The target is demethylmenaquinone methyltransferase / 2-methoxy-6-polyprenyl-1,4-benzoquinol methylase from Micromonospora viridifaciens.

Target sequence: MDAAKQTLVDVFAKRARNYDITSNFMYAAGMRIARYRRMSVDFLDLRPGDTVVDAGCGTGLNFPLILDRIGPTGRIIGVDFSGEMLAQAERRVAREGWTNVELIQADLETFEFPPCDGIIAFLSITLLPRYDETIARGYAALRPGRRWVVHDYKLPGWWPERMLHLLEPLIKPFGGSMDMAARRPWESIRRYGVDAAVIDRYFGFAVFAYGSAR

Starting nanobody, numbered sequentially along the chain: QVQLQESGGGLVQAGGSLRLSCAASGGTISTYSMGWFRQAPGKEREFVAASTYITGFTYYADSVRGRFTISRDNAKNTVYLEMNSLKPEDTAVYYCAASRIVVVGGGNPSSYAFWGQGTQVTVSS

Co-folded model of the target and the binder:
């Protein structure tokens, strides 16, 4: 689990133990994240036999959804910087008996994407200062017409830019930074791909973006 | 760049045991997934066993499960394959392989970038 994700999970779990209301909030937030994960995988438009790169795969929560669509003849390549996250991902893959998942410990900013049929970055790409270059390299490895999908949080368009610093106390406990909040990976998805879409949810605080490789 | 050298092959009677060694140099095995493959005459190279570096999980081909054991000695930078209850069908050249990729199940040779030169194992009936 990457540092930002682990910090968020730890904070929510600690606070939720004390209240029924916070317990219901944690359950509702978890259901929303699960729905967004399913939407993101659906946007990949996967087919049986596809090869998918899960960029910033964490503990492998996307794997069952991806495998449901690509089947046993497909292939997942899960990439994460964190050895701790990948150890949990490996345990998940072994427990489920999946034989078509590969895990790579690598920095996405230098990772050489293999030829593939889909790339997904779920709550991961804004952790990269050089996310634009990473998205571009992914497009170069995607087969023509296949999709790059990004899901992350963002500031809605109605939020004043001069007030960005007011969010800092809210996001730092979860491992976020103002640099991450300023990143706009949907612009990179549109820049390097075709037939791109940007979809807002949660009052503009959540974004999905996808585009197809030329 | 890691270099691998197998040893410990030879002739053994059916039901016997052998221990293969794979000494690594130019790299540390603790940062690589390590695998054993074999190739019988006229056949394709097939997976035997693997040990992943992230968790240390081990994986075995069905034909050797329960008879073969893969292990590591990080201090000696060496991977072993202990082969028990050997059968004539186990006769092959055995290859050690290394990868920076964790392939759960371990079985795809194209996932391994570094290979040894092989050691012959012959099991007589």
């Amino acid at each position: 689990m990457d540092a930002a994700k682990q910090t968020l999970v730890d904070v929510f779990a600690k606070r939720a133990r004390n209240y029924d209301i916070t317990s219901n909030f944690m359950y509702a937030a978890g259901m929303r994240i699960a729905r967004y994960r399913r939407m993101s995988v659906d946007f990949l438009d996967l087919r049986p036999g596809d090869t998918v790169v899960d960029a910033g795969c964490g503990t492998g929560l996307n794997f069952p959804l991806i495998l449901d669509r690509i089947g046993p003849t497909g292939r997942i390549i899960g990439v994460d910087f964190s050895g701790e996250m990948l150890a949990q991902a490996e345990r998940r893959v072994a427990r489920e008996g999946w034989t078509n998942v590969e895990l790579i410990q690598a920095d996405l900013e230098t990772f050489e994407f293999p030829p593939c049929d889909g790339i997904i970055a779920f709550l991961s790409i804004t952790l990269l200062p050089r996310y634009d270059e990473t998205i571009a390299r992914g497009y170069a490895a995607l087969r023509p017409g296949r999709r790059w999908v990004v899901h992350d949080y963002k500031l809605p368009g109605w939020w004043p830019e001069r007030m960005l610093h007011l969010l800092e106390p809210l996001i730092k406990p979860f491992g976020g930074s103002m640099d991450m909040a300023a990143r706009r990976p949907w612009e990179s998805i549109r820049r390097y791909g075709v037939d791109a879409a940007v979809i807002d949810r949660y009052f503009g605080f959540a974004v999905f973006a996808y585009g197809s490789a030329r | 760049q890691v270099q691998l050298q197998e040893s410990g092959g030879g002739l053994v009677q059916a039901g016997g045991s052998l221990r293969l060694s794979c000494a690594a140099s130019g790299g540390t095995i603790s940062t690589y997934s390590m695998g054993w493959f074999r190739q019988a005459p006229g056949k394709e190279r097939e997976f035997v066993a693997a040990s992943t570096y992230i968790t240390g999980f081990t994986y075995y081909a069905d034909s050797v499960r329960g008879r073969f054991t893969i292990s590591r000695d990080n201090a000696k930078n060496t991977v072993y394959l202990e082969m028990n209850s050997l059968k004539p069908e186990d006769t092959a050249v055995y290859y050690c392989a290394a990868s920076r990729i964790v392939v759960v199940g371990g079985g795809n040779p194209s996932s391994y970038a570094f290979w040894g030169q092989g050691t012959q194992v012959t099991v007589s009936s």

All structures and effects described here came from computation, not from experiment.

The first variant carried V104P and G106I in CDR3, and its predicted affinity for the target increased. Proline gave up valine's contacts with the target's V93 and A94, while position 106 made no lasting contact before or after. The binder shifted, and its V103 gained contact with target E90 and a backbone hydrogen bond to target L103, in a strand. That pairing may have outweighed the contacts lost in the move. This variant became the current lead.

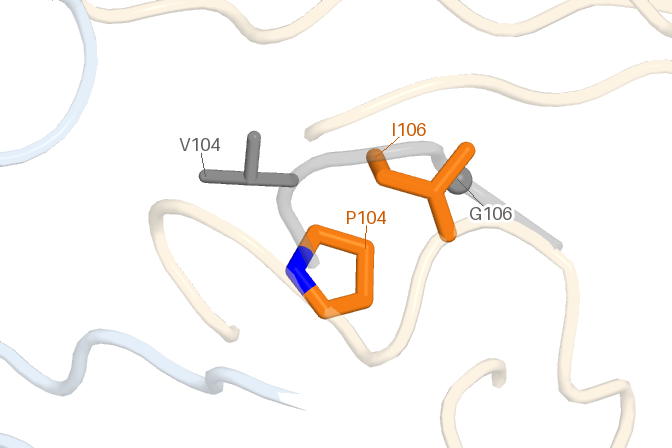
V104P and G106I, with the old binder laid onto the new pose; old side chains are gray, new ones orange and target residues blue, though none is close enough to appear here. Each close-up shows one of several predicted models, with close polar atoms joined by dashes; the text follows the consensus of the predictions, so the two can differ.

With F57R in CDR2 and S111R in CDR3, the binder was predicted to engage the target far less tightly than the current lead. It could not be placed reliably, so the new contacts are unknown. F57 had rested against E90, R91 and A94 on a target helix, where arginine might be repelled by R91.

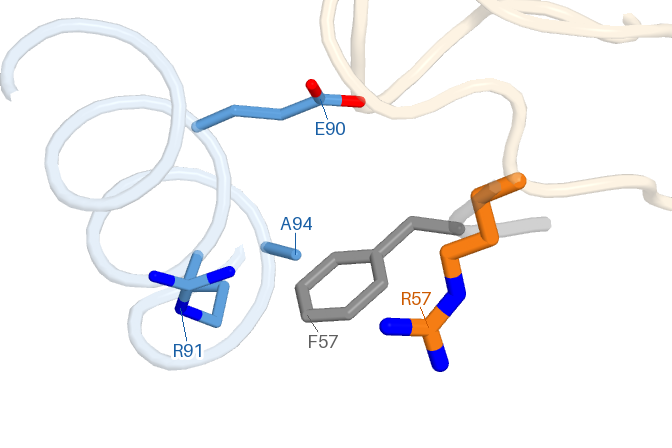
F57R with target E90, R91 and A94.

Upon the CDR2 mutations T52M, Y53F and Y59F, the modelled complex formed far less readily, and no dependable binding mode emerged. The binder's T52 and Y59 had both hydrogen-bonded to target E90. Methionine and phenylalanine lack the hydroxyls for this, a plausible cause of the drop.

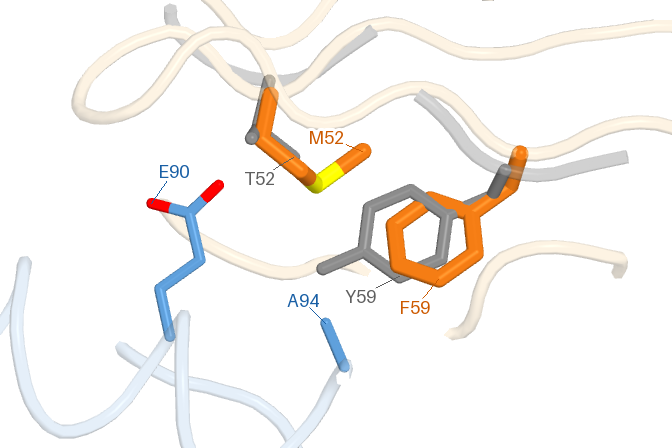
Y59F and T52M with target E90 and A94.

When the binder took on I29L, F57N and N108F, its complex was expected to form less readily. Position 29, in CDR1, stayed out of the interface, and F108 gained contact with target R75 and N100. However, the small, polar N57 only grazed the helix that phenylalanine had covered, which may have cost more than CDR3 gained.

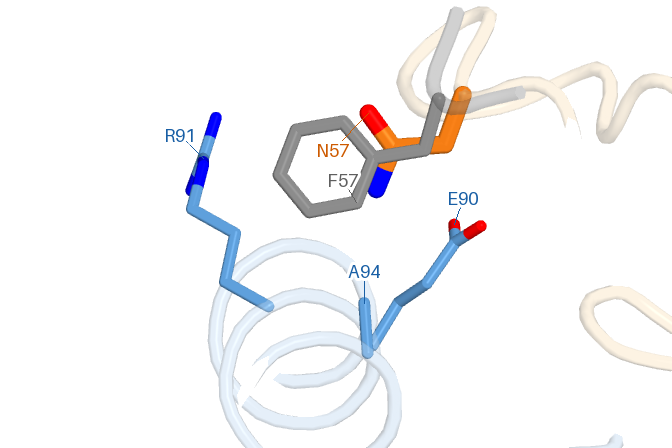
F57N with target E90, R91 and A94.

The F57L, G105Q and N108Y variant gained predicted affinity. Leucine kept a hydrophobic side chain against target E90 and R91. Where glycine had offered little, the binder's Q105 lay against target R75 and N100 and hydrogen-bonded to R75, while Y108 just brushed target T99. No mutation was tested alone, and all three passed into the current lead.

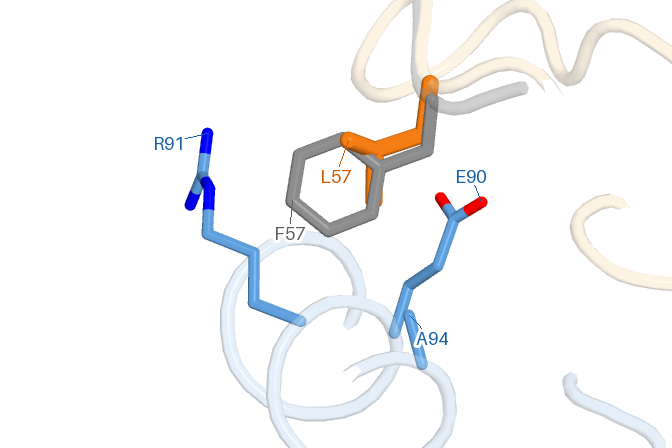
F57L with target E90, R91 and A94.

With Y53W and P104L, computed affinity decreased sharply. The binder's Y53 had only skimmed target Q105, and its P104 target V101 and E102. The variant had no trustworthy structure, and those light contacts do not explain the loss. Proline may have mattered for the shape of CDR3.

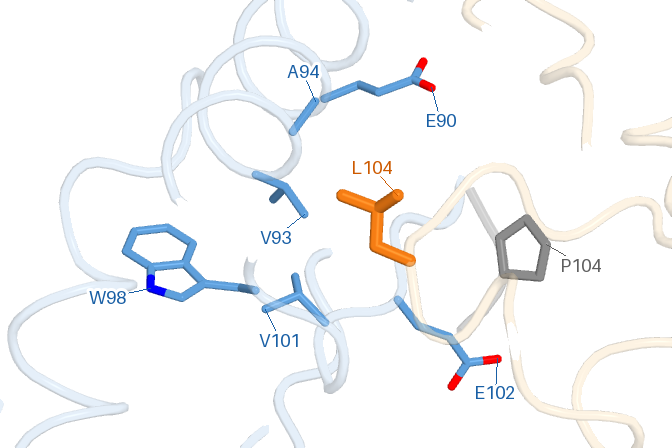
P104L laid onto the earlier design's pose, with target residues including V93, A94, V101 and E102.

The binder bearing I101S, P104L and S111R was predicted to hold the target far less tightly, and its position was uncertain. Serine removed much of the side chain that had leaned on target E102, and the loop again lost its proline. Neither effect can be separated from that of R111.

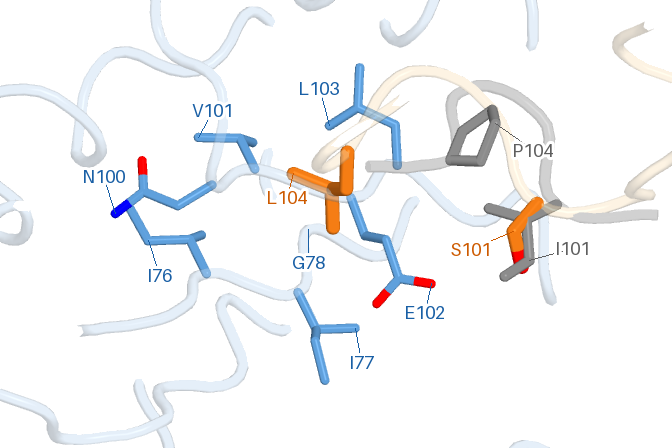
P104L and I101S laid onto the earlier design's pose, with target residues including N100, V101, E102 and L103.

Upon T55H and I101Y, the complex was computed to form far less readily, with no clear docking arrangement. The binder's T55 had nestled against target A87 and hydrogen-bonded to E90, while its I101 had met target E102. Aromatic rings may be too bulky for one or both sites.

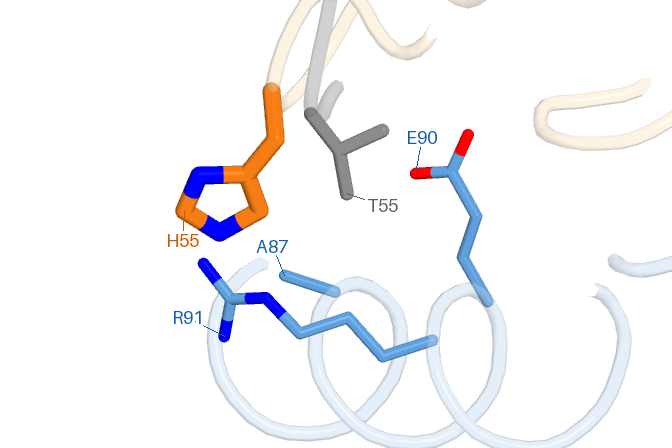
T55H with target A87, E90 and R91.

Introducing L57R and V103A made the predicted complex form far less readily. R57 put a positive charge near the target's positive R91. A103 kept the backbone bond to target L103 but no longer reached target E90, which also lost its hydrogen bond from the binder's Y59. Repulsion and thinner contact with E90 could both have contributed.

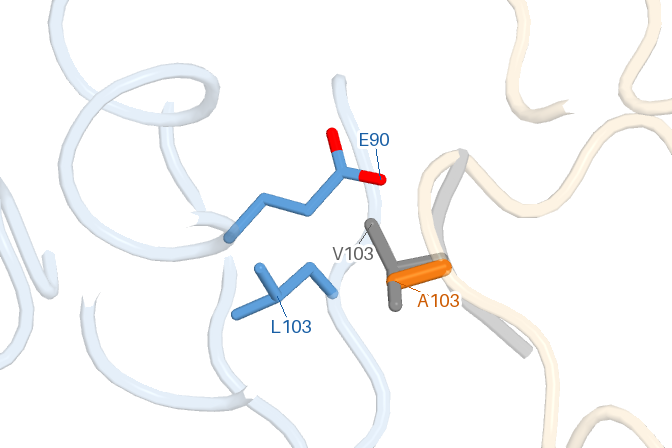
V103A with target E90 and L103.

The L57N, Y59I and S111N variant lost a great deal of predicted affinity. N57 made only glancing contact with the target helix, and I59 lost tyrosine's hydrogen bond to target E90 and its contact with A94. Position 111 remained peripheral, so the loosened CDR2 contacts seem the likelier cause.

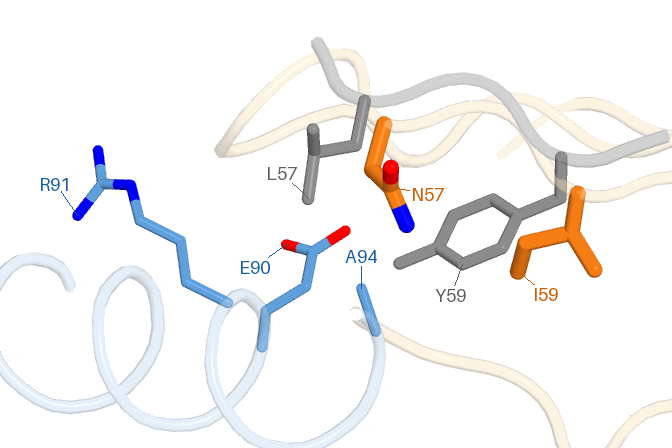
L57N and Y59I with target E90, R91 and A94.

With L57E and Y108F, modelled affinity fell steeply. Position 108 brushed target T99 as before. E57 traded contact with target R91 for A94 and stayed against E90. Although glutamate might look like a partner for R91, no salt bridge appeared, and an acid beside E90 was probably unfavorable.

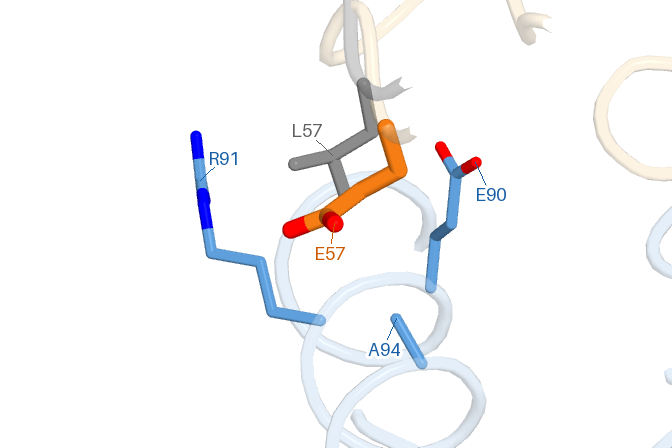
L57E with target E90, R91 and A94.

The binder bearing V102I and P104F was expected to engage the target far less tightly, and no reliable complex was found. Its V102 had paired with the backbone of target L103 and touched target Q105. Adding bulk there while removing the nearby proline may have disturbed that pairing.

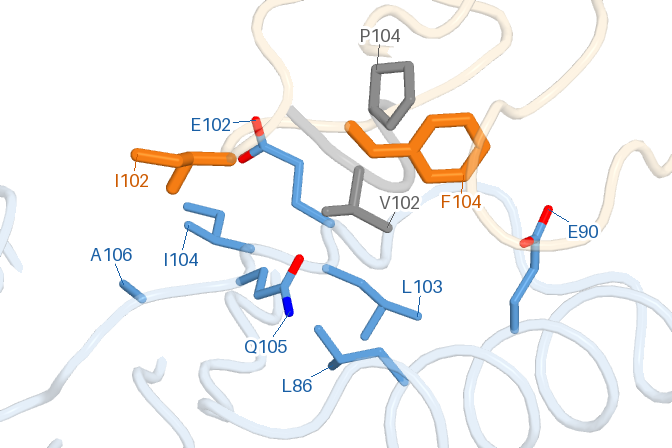
V102I and P104F laid onto the earlier design's pose, with target residues including L86, E102, L103 and Q105.

Upon I54M, I101L and V102T, the modelled complex formed far less readily, leaving the binder's placement unresolved. Its I54 had fitted against target G83 and A87, while I101 and V102 had lined the target strand. These modest changes in shape and polarity affected both surfaces at once, so the cause is unclear.

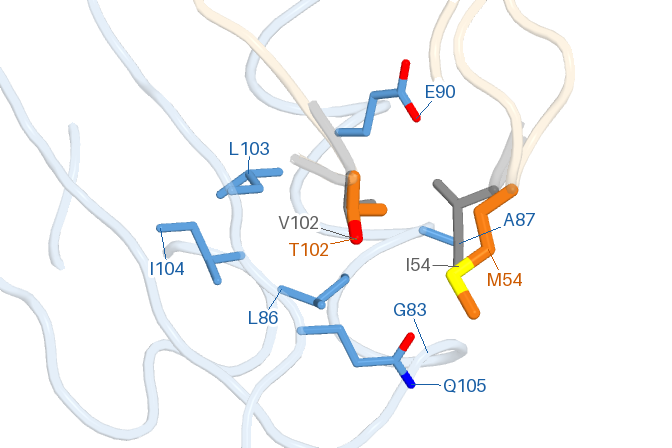
I54M and V102T laid onto the earlier design's pose, with target residues including G83, A87, L103 and Q105.

When the binder underwent T52R and T55I, its complex was predicted to form far less readily, with no convincing geometry. Both threonines had hydrogen-bonded to target E90. Isoleucine's side chain cannot do so, and arginine, despite its complementary charge, may be too long for the space.

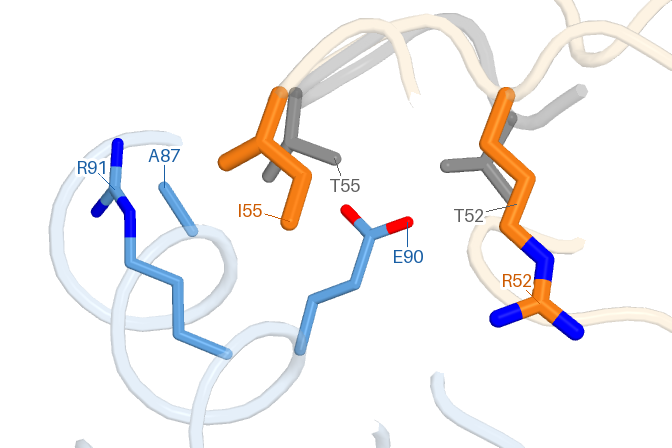
T55I and T52R with target A87, E90 and R91.

The V103H and Q105L variant gained a great deal of predicted affinity. Histidine preserved the backbone bond to target L103, added a hydrogen bond to target E90 and reached V93 on the same helix. Leucine gave up the hydrogen bond to target R75 but lay across R75, N100 and E102, probably using their nonpolar portions. The binder's V102 also settled against target L86 and L103, although its Y59 lost the bond to E90. Together the mutations appeared to knit CDR3 to both helix and strand, and this variant became the current lead.

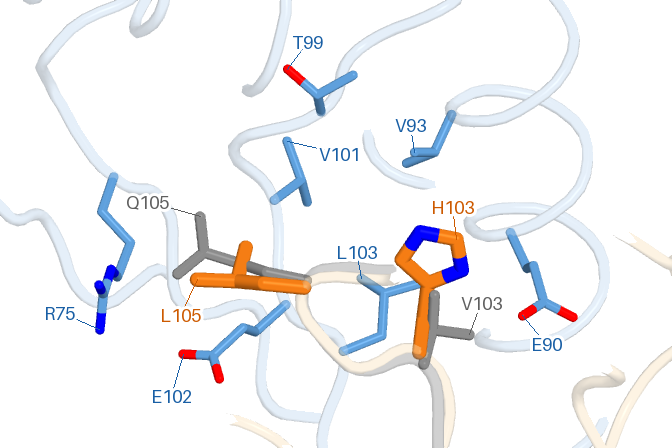
V103H and Q105L with target residues including R75, E90, V93, E102 and L103.

With Y53E and I54L, computed affinity decreased. E53 lost tyrosine's faint contact with target Q105, and L54 touched target L86 instead of G83. The binder's V102 in turn lost L86, while its T55 and H103 lost target R91 and V93, respectively. Leucine's different branching may have unsettled its neighbors.

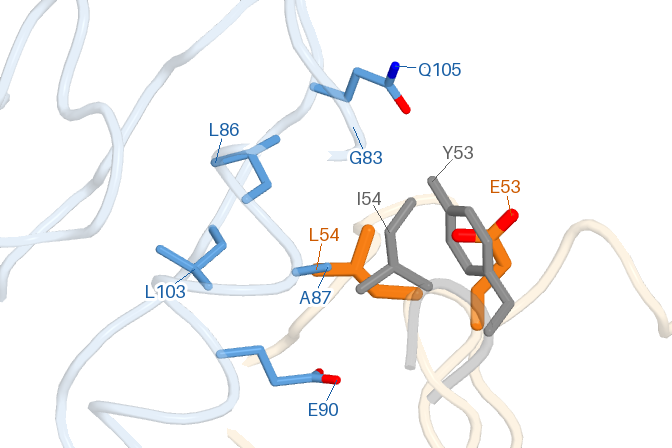
I54L and Y53E with target residues including G83, L86, A87 and Q105.

The binder bearing H103S, L105K and S111Q was predicted to engage the target far less tightly than the current lead. S103 retained the backbone pairing but fell short of target E90 and V93. K105 brought a like charge near target R75, and Q111 lost serine's hydrogen bond to target E102. Any of these could have hurt.

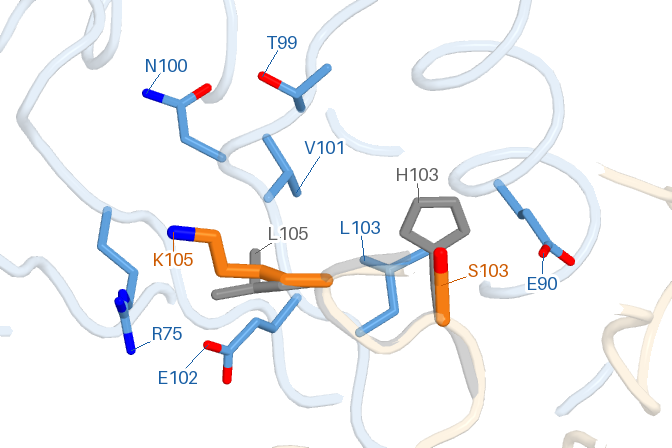
H103S and L105K with target residues including R75, E90, E102 and L103.

The best design overall was the variant that added V103H and Q105L, predicted to bind far better than the starting nanobody and modelled with a confident interface. In all, it carried F57L, V103H, V104P, G105L, G106I and N108Y.

Final sequence: QVQLQESGGGLVQAGGSLRLSCAASGGTISTYSMGWFRQAPGKEREFVAASTYITGLTYYADSVRGRFTISRDNAKNTVYLEMNSLKPEDTAVYYCAASRIVHPLIGYPSSYAFWGQGTQVTVSS

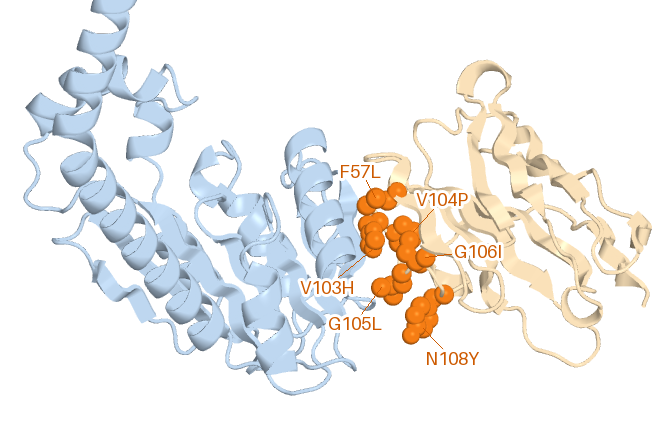
The final complex, with the target pale blue, the binder pale orange and side chains that differ from the start as orange spheres.

The predictions favored a binder that surrounds the target's E90 with hydrogen-bonding side chains, here threonines at 52 and 55 and histidine at 103. They also favored backbone pairing of binder positions 102 and 103 with target L103. Around this core, the preferred binder had hydrophobic side chains: I54 and L57 toward the helix, V102 against target L86 and L103, and L105 across target R75, N100 and E102. It also kept a small serine at 111 to bond with target E102, along with I101 and P104, though these were only changed alongside other residues.

The changes to avoid, judging from predictions on combined mutations, were charged or small polar residues at binder position 57, positive charge near target R75, bulky replacements for the binder's T52, T55 or P104, and a side chain at binder position 103 too short to reach the helix.